# Side-chain swaps in a minibinder against SUS1

Target, the transcription and mRNA export factor SUS1 from Ogataea (possibly a single domain of it): MSSQDIKARLEQELIASGKYQDIYNFLKIQLANSGWTEQFAELASETIAKTPESQDLRFVELVDKLQPQALSMVPDDVKARTLAKIKEFLDSVIE

Starting minibinder, 64 residues: MSRSSREIFRRLAEEYAESSGKTVEEVIEDIFDSFFDLMIKGGMAEYLIENNGFPPEEFPKVMR

Here is the predicted structure of the unmutated complex.
């Protein structure tokens, strides 16, 4: 089994165990508290208004268009807290 | 997390570290990298669904 196959199974187990959802819920709170949600709202509104083809954009295409800037807007401390959450979990299962 | 899920996860994480030649810290970083982009996409999608009326059925199910 390749290392990529093992990694995929590891990721699937994180999802199946419910830990992915726990980390995701944690991240959403951090994003809201940091002001990211308000910044994203502004970015999304401006992009939709400024894109003449916005009515032709599929939902996934709009998300993909916004994602690079939305990612860059995440504060470093939010990233660090999320990484720490993953690290807490992994330290508890890897001795 | 259930005892069986914890054991499966531990075994997979150990196998991944060994097969890839990675340390525990590198395994943690790989998991972070794999999921962070996905989680941000999920947050963006949820916002757009709730506030701009986008149809949830068009968003990939893995992202919620």
């Amino acid at each position: 089994m390749s290392s990529q196959d093992i990694k995929a199974r590891l990721e699937q187990e994180l999802i199946a165990s419910g830990k992915y959802q726990d980390i995701y819920n944690f991240l959403k709170i951090q994003l809201a508290n940091s002001g990211w949600t308000e910044q994203f709202a502004e970015l999304a509104s401006e992009t939709i208004a400024k894109t003449p083809e916005s009515q032709d954009l599929r939902f996934v295409e709009l998300v993909d268009k916004l994602q690079p800037q939305a990612l860059s807007m995440v504060p470093d401390d939010v990233k660090a807290r999320t990484l720490a959450k993953i690290k807490e979990f992994l330290d508890s299962v890897i001795e | 997390m259930s005892r069986s899920s914890r054991e499966i996860f531990r075994r997979l994480a150990e196998e991944y570290a060994e097969s890839s030649g990675k340390t525990v810290e590198e395994v943690i970083e790989d998991i972070f990298d794999s999921f962070f982009d996905l989680m941000i996409k999920g947050g963006m999608a949820e916002y757009l669904i709730e506030n701009n009326g986008f149809p949830p059925e068009e968003f990939p199910k893995v992202m919620r």

The site is a long, largely hydrophobic surface spread over several target helices. The binder's first helix lies near the two ends of the target chain, around target Leu10 and Val93. Its second helix runs from target Leu90 past Tyr20 and Leu71 to Phe40, and the following loop and third helix sit by target Phe59.

Nothing here is measured: the structures and the effects on binding are all computational predictions. Each variant is made from, and compared with, the best design so far, which I call the baseline.

## F32Y + F54V

Binder Phe32, in the second helix, rests against target Lys79, Thr82, Leu83 and Ile86, while Phe54 in the binder's loop covers target Ile48, Phe59 and Leu62. The pair of swaps is a predicted loss.

Tyr32 touches target Leu83, Ile86 and Lys87, and Val54 finds no steady partner. Valine may be too short to reach, but the added hydroxyl at position 32 could also be responsible.

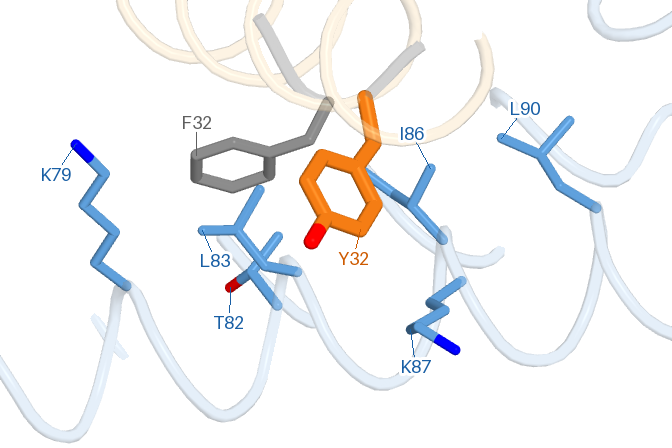
F32Y, with the old side chain in gray, the new one in orange, and target residues including Lys79, Leu83, Ile86 and Lys87 in blue. Dashes in these pictures mark polar contacts in a single prediction; the discussion ignores those that don't recur across predictions.

## R10Y + A13T

In the binder's first helix, Arg10 only grazes target Val93, and Ala13 sits against target Ile94. Predicted binding is greatly reduced.

Tyr10 reaches target Val93 and Ile94, and Thr13 meets target Leu90, but farther along, binder Gly42 loses its backbone hydrogen bond to target Tyr24. The extra bulk may disturb how the helices sit.

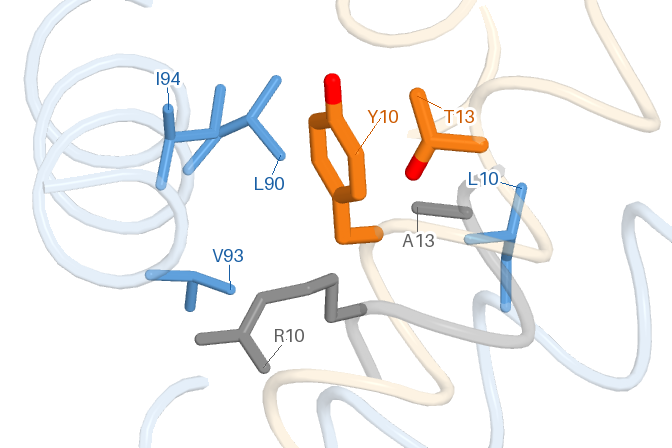
R10Y and A13T beside target Leu10, Leu90, Val93 and Ile94.

## F9I + L48Y

Binder Phe9 nestles among target Leu10, Glu13, Leu14, Phe89, Leu90 and Val93. Binder Leu48, late in the second helix, touches target Phe40, Phe59 and Leu62. This variant is predicted to bind more weakly.

The binder shifts, with Ile9 keeping target Glu13, Leu14 and Phe89, and Tyr48 keeping only target Leu62. A large, polar-tipped ring plausibly fits leucine's hydrophobic niche poorly, though its effect is not isolated.

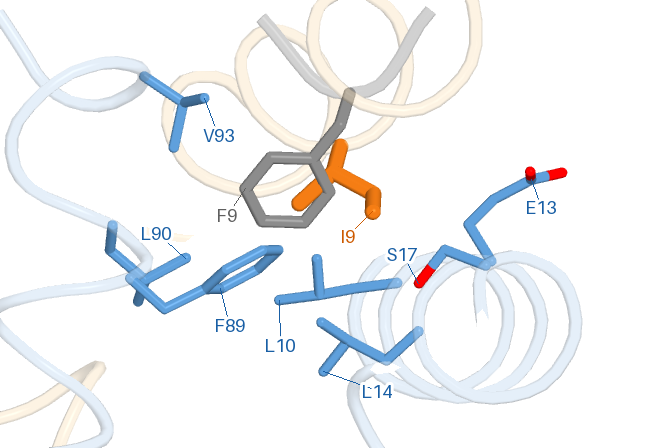
F9I among target Leu10, Glu13, Leu14, Phe89 and Val93.

## F36M + F54M

Midway along the second helix, binder Phe36 contacts target Leu27, Leu71, Val74 and Lys79, while binder Phe54 covers the patch around target Phe59. Predicted binding is essentially unchanged, so the baseline stays.

In a shifted pose, Met36 leaves target Lys79 and reaches target Leu31 and Trp36. Met54 makes no lasting contact. Either the ring at position 54 is dispensable or new contacts elsewhere make up for it.

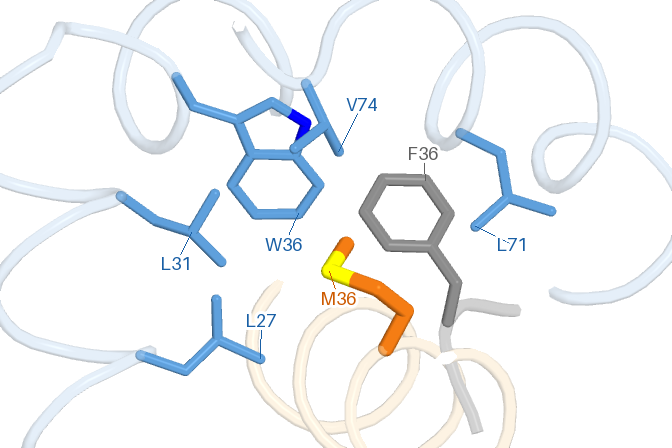
F36M near target Leu27, Leu31, Trp36, Leu71 and Val74, with the old binder overlaid on the new pose.

## R6T + F9Y

Binder Arg6 leans on target Val93, next to the mostly hydrophobic cluster that holds binder Phe9. The swaps are predicted to be tolerated, with no advantage.

Thr6 hardly reaches target Val93. Tyr9 gives up target Phe89 and Leu90 but forms a hydrogen bond with target Ser17, so a polar contact may be offsetting lost packing.

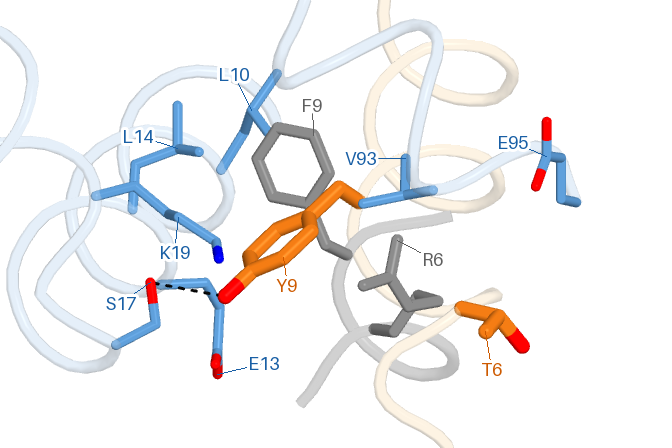
F9Y and R6T with target Leu10, Glu13, Leu14, Ser17 and Val93.

## F35M + K41E

Binder Phe35 lies against target Glu11, Leu14, Ile15 and Tyr20. Binder Lys41, also in the second helix, touches target Val63 and Gln67 and forms a salt bridge with target Asp64. The combination is predicted to be damaging.

The pose changes, and Met35 ends up by target Tyr20, Ile23, Tyr24 and Leu27. Glu41 touches target Phe59 and Val63 but cannot pair with an aspartate. Losing the ring and reversing the charge are both credible causes.

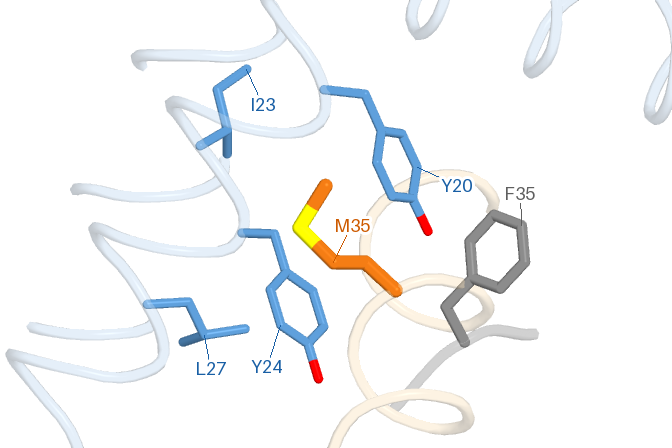
F35M by target Tyr20, Ile23, Tyr24 and Leu27, with the old binder superimposed on the new pose.

## F9N + R64Q

Binder Phe9 spans the target's first and last helices, whereas the binder's terminal Arg64 just brushes target Gln21 and Tyr24. Predicted binding stays about level.

Asn9 retains only target Phe89, and Gln64 has no steady contact. Shedding so much packing at no evident cost suggests that Phe9 contributes less than its many neighbours imply.

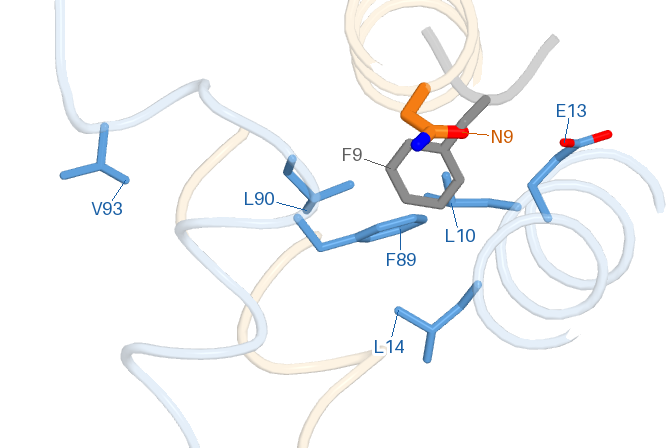
F9N with target Leu10, Leu14, Phe89, Leu90 and Val93.

## M44H + Y47W

In the second helix, binder Met44 is surrounded by target Trp36, Phe40, Val63, Leu66, Gln67 and Ala70. One turn on, binder Tyr47 meets target Thr37, Phe40 and Ala41. The result is a large predicted loss.

The binder can no longer be placed reliably, so there are no new contacts to interpret. Polar histidine may be unwelcome in that hydrophobic pocket, or tryptophan may be too big beside it.

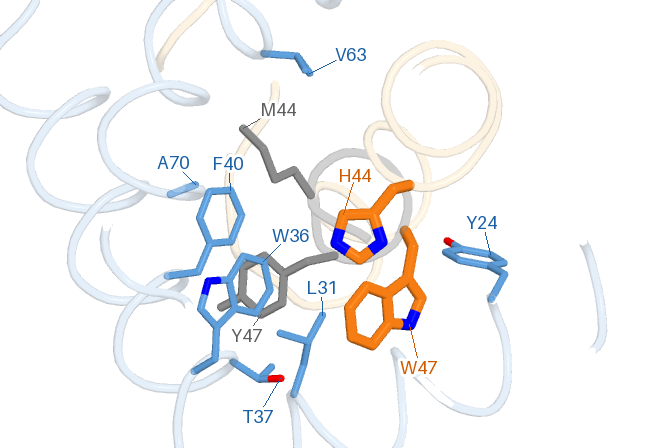
M44H and Y47W laid onto the earlier design's pose, near target Trp36, Thr37, Phe40, Val63 and Ala70.

## S5H + Y47H

Binder Ser5, early in the first helix, is in marginal contact with target Glu13, and binder Tyr47 lies over target Phe40 and its neighbours. There is no appreciable predicted gain or loss.

His5 hydrogen-bonds to target Glu13 and touches target Ala16 and Ser17, while His47 moves to target Ala44 and Ser45. Position 47 apparently has more than one acceptable resting place.

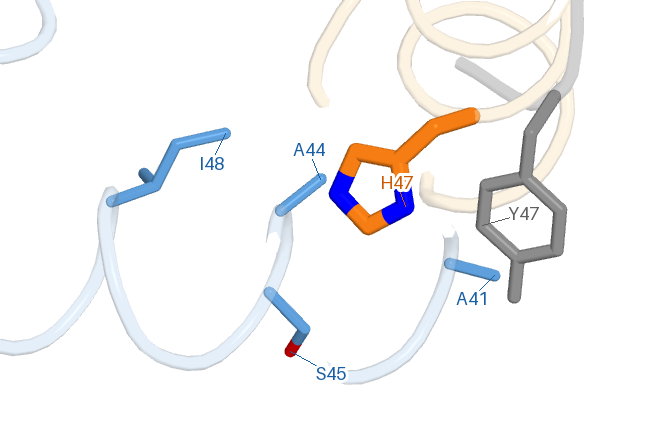
Y47H near target Ala41, Ala44, Ser45 and Ile48, with the old binder overlaid on the new pose.

## S5L + Y47N

The same binder residues change again, Ser5 near target Glu13 and Tyr47 on target Thr37, Phe40 and Ala41. This pair is predicted to be tolerated, and the baseline stands.

Leu5 finds nothing steady to hold. Asn47 keeps target Phe40 and Ala41 and hydrogen-bonds to the backbone of target Thr37, which suggests that an aromatic ring is optional here.

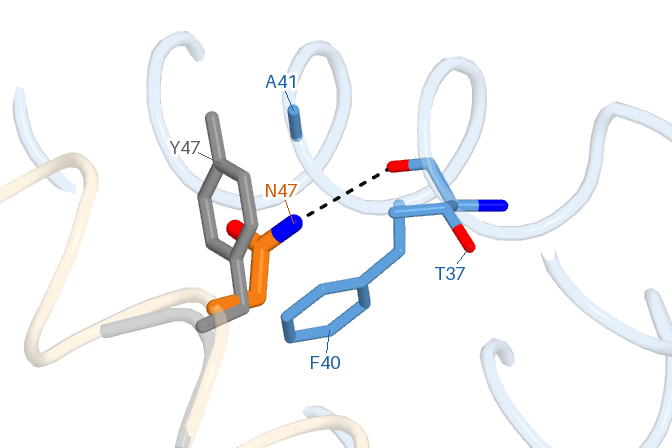
Y47N beside target Thr37, Phe40 and Ala41.

## F9K + F54W

These binder phenylalanines sit at opposite ends of the interface, Phe9 by target Leu10 and Phe89, and Phe54 by target Ile48, Phe59 and Leu62. Predicted binding is reduced.

Lys9 touches only target Glu13, and Trp54 makes no steady contact despite its size. A charge beside hydrophobic residues could be costly, as could an oversized ring in the loop.

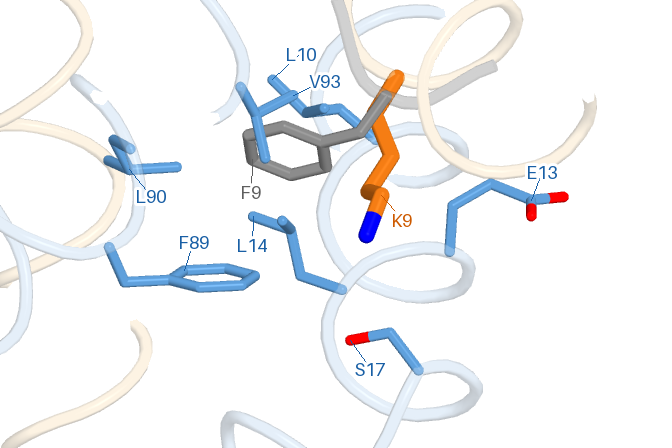
F9K among target Leu10, Glu13, Leu14 and Phe89.

## L38N + M44I

Binder Leu38, in the second helix, touches target Tyr20, and binder Met44 fills the pocket lined by target Phe40, Val63 and Leu66. The variant is predicted to bind about as well as the baseline and is not kept.

Asn38 only skims target Glu11 and Tyr20. Ile44 preserves methionine's contacts except target Trp36, so a branched hydrophobic side chain seems to fit. Opposing effects of the two swaps could also be cancelling.

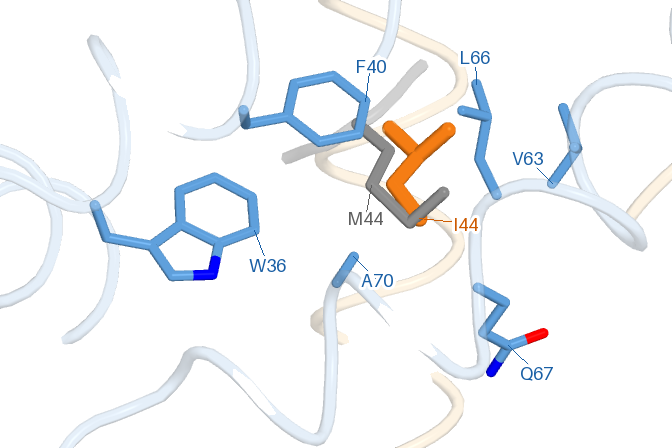
M44I with target Trp36, Phe40, Val63, Leu66, Gln67 and Ala70.

## R6Q + Y47R

Binder Arg6 contacts target Val93, and binder Tyr47 contacts target Thr37, Phe40 and Ala41. Swapping both gives a predicted loss.

The binder repositions, bringing Gln6 to target Phe89 and Ser92 and leaving Arg47 close to target Lys28. Since variants with histidine or asparagine at position 47 are tolerated, repulsion between the positive charges is a reasonable suspect.

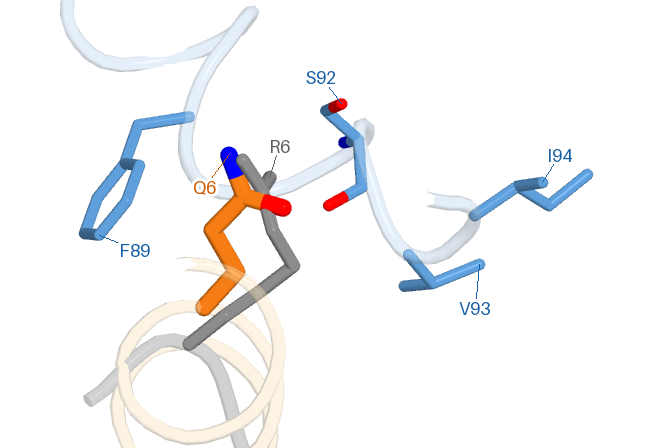
R6Q by target Phe89, Ser92, Val93 and Ile94, with the old binder superimposed on the new pose.

## R6L + M39F

Binder Arg6 again starts on target Val93, while binder Met39, in the middle of the second helix, lies against target Tyr20, Ile23, Tyr24 and Leu27. Weaker binding is predicted.

Leu6 makes only glancing contacts, and Phe39 keeps the same partners as methionine. In the third helix, binder Phe59 loses target Phe59 and Val63. The local contacts do not explain the result, although a rigid ring may adapt less well than methionine.

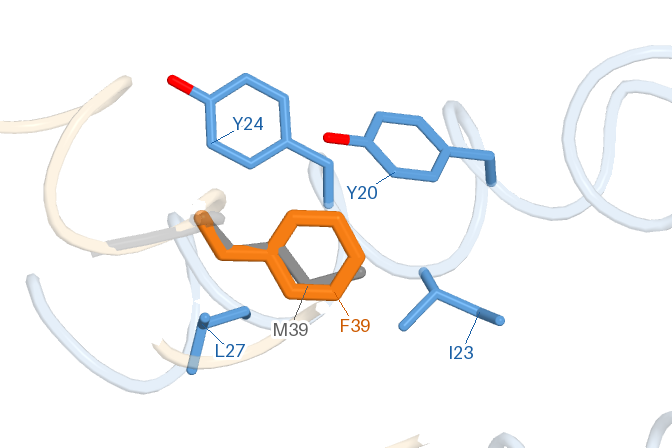
M39F against target Tyr20, Ile23, Tyr24 and Leu27.

## F32T + F36H

Binder Phe32 covers target Lys79, Thr82, Leu83 and Ile86. A turn later, binder Phe36 reaches target Leu27, Leu71, Val74 and Lys79. This variant is predicted to bind far more tightly and becomes the baseline.

Thr32 sits on target Leu83, Ile86 and Lys87, and His36 takes over target Lys79, Thr82 and Leu83, formerly covered by Phe32. Smaller, more polar side chains may suit this partly polar helix face better than two neighbouring phenyl rings. The credit belongs to the pair, since neither swap is tested alone.

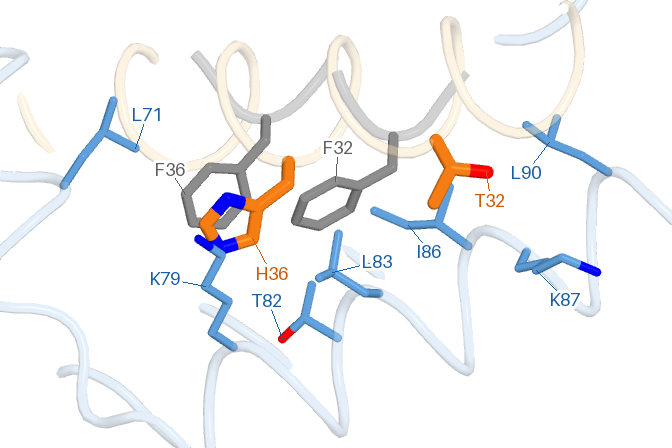
F32T and F36H along target Lys79, Thr82, Leu83, Ile86 and Lys87.

## F9M + H36Q

In the new baseline, binder Phe9 touches target Leu10, Glu13, Leu14 and Val93, and binder His36 touches target Lys79, Thr82 and Leu83. Predicted binding is effectively unchanged, and neither swap is carried forward.

Met9 keeps the same partners. Gln36 stays on target Lys79 and Leu83 and hydrogen-bonds to that lysine's backbone, so another medium-sized polar residue seems able to stand in for histidine.

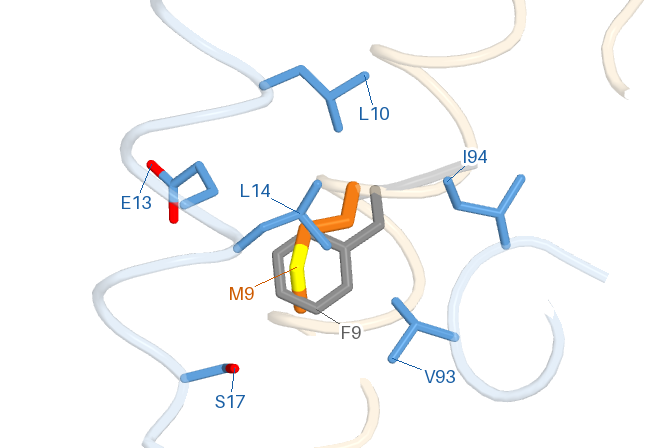
F9M among target Leu10, Glu13, Leu14 and Val93.

## V24F + I28N

Early in the second helix, binder Val24 is just within reach of target Ile94, and binder Ile28 rests on target Leu90 and Ile94. Together the swaps are predicted to be damaging.

Phe24 has no steady partner, Asn28 only grazes isoleucine's former partners, and binder Glu25 loses its salt bridge with target Lys87. The simplest inference is that position 28 needs a hydrophobic side chain.

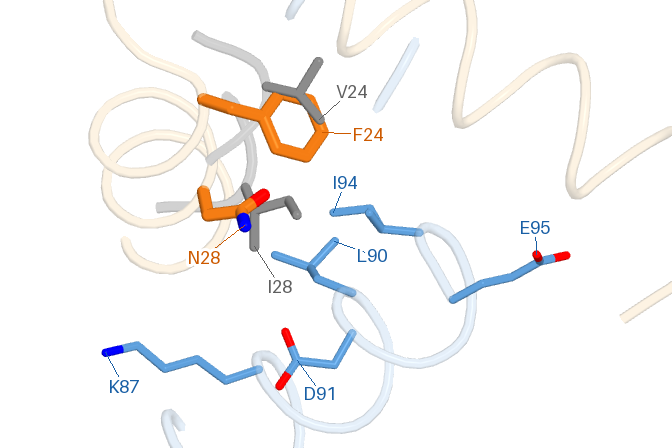
I28N and V24F near target Lys87, Leu90, Asp91 and Ile94.

## A45F + E58W

Binder Ala45, in the second helix, and Glu58, in the third, both touch target Phe59. Predicted binding falls sharply.

Both new rings still contact target Phe59, and Phe45 adds target Val63. Meanwhile, binder Phe54 loses target Ile48, and binder Phe59 loses target Val63. The added bulk probably crowds an already occupied corner.

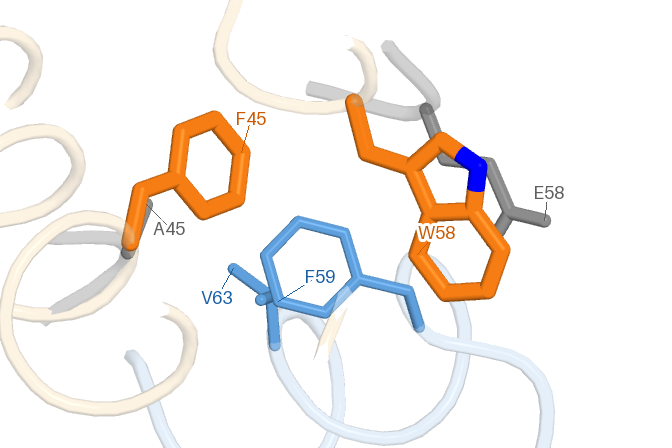
A45F and E58W around target Phe59 and Val63.

## F9N + M44I

Binder Phe9 lies on target Leu10, Glu13, Leu14 and Val93, and binder Met44 occupies the pocket by target Trp36 and Phe40. Predicted binding is improved, and both swaps join the baseline.

Asn9 hydrogen-bonds to target Arg9, Glu13 and the backbone of Val93, and touches target Leu10 and Ile94. Nearby, binder Arg6 gains a backbone-to-backbone hydrogen bond with target Glu95. Ile44 again holds the pocket without target Trp36.

Each swap appears earlier in a neutral variant, where Asn9 forms no such bonds. The new polar network may explain the gain, but both the companion swaps and the baseline differ, so neither change can be singled out.

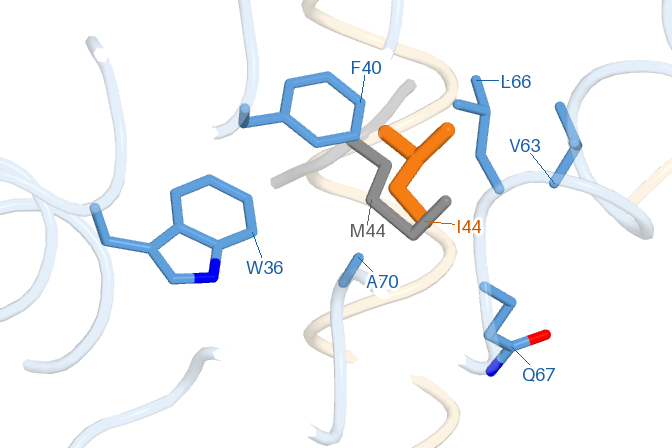
M44I surrounded by target Trp36, Phe40, Val63, Leu66, Gln67 and Ala70.

## The resulting design and what SUS1 wants

The best design carries F9N + F32T + F36H + M44I. It is predicted to bind far more tightly than the starting design, and its interface is modelled with confidence.

Final sequence: MSRSSREINRRLAEEYAESSGKTVEEVIEDITDSFHDLMIKGGIAEYLIENNGFPPEEFPKVMR

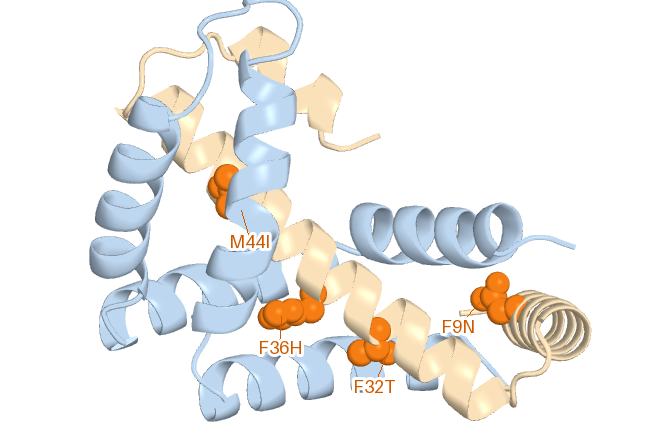
The whole final complex, with the target in pale blue, the binder in pale orange and side chains that differ from the start as orange spheres.

The predictions favor a second helix that carries most of the interface through hydrophobic side chains. Binder Ile28 and Ile31 cover target Leu90, Phe35 meets target Leu14, and Met39 lies on target Tyr20 and Tyr24. Farther along, isoleucine or methionine at binder position 44 fills the pocket by target Phe40, and binder Leu48 meets target Phe59 and Leu62.

They also favor smaller, more polar residues at selected binder positions: threonine at 32 with histidine or glutamine at 36, facing target Lys79 through Lys87, and asparagine at 9 where it can link the two ends of the target through hydrogen bonds. Binder position 47 accepts tyrosine, histidine or asparagine.

Because the swaps all come in pairs, the warnings are inferences. The largest predicted losses accompany extra bulk at binder positions 10 and 13, large rings at 45 and 58, and histidine at 44 with tryptophan at 47. The predictions also argue against a polar residue at binder position 28, a negative charge at 41 near target Asp64, and a positive charge at 47 near target Lys28.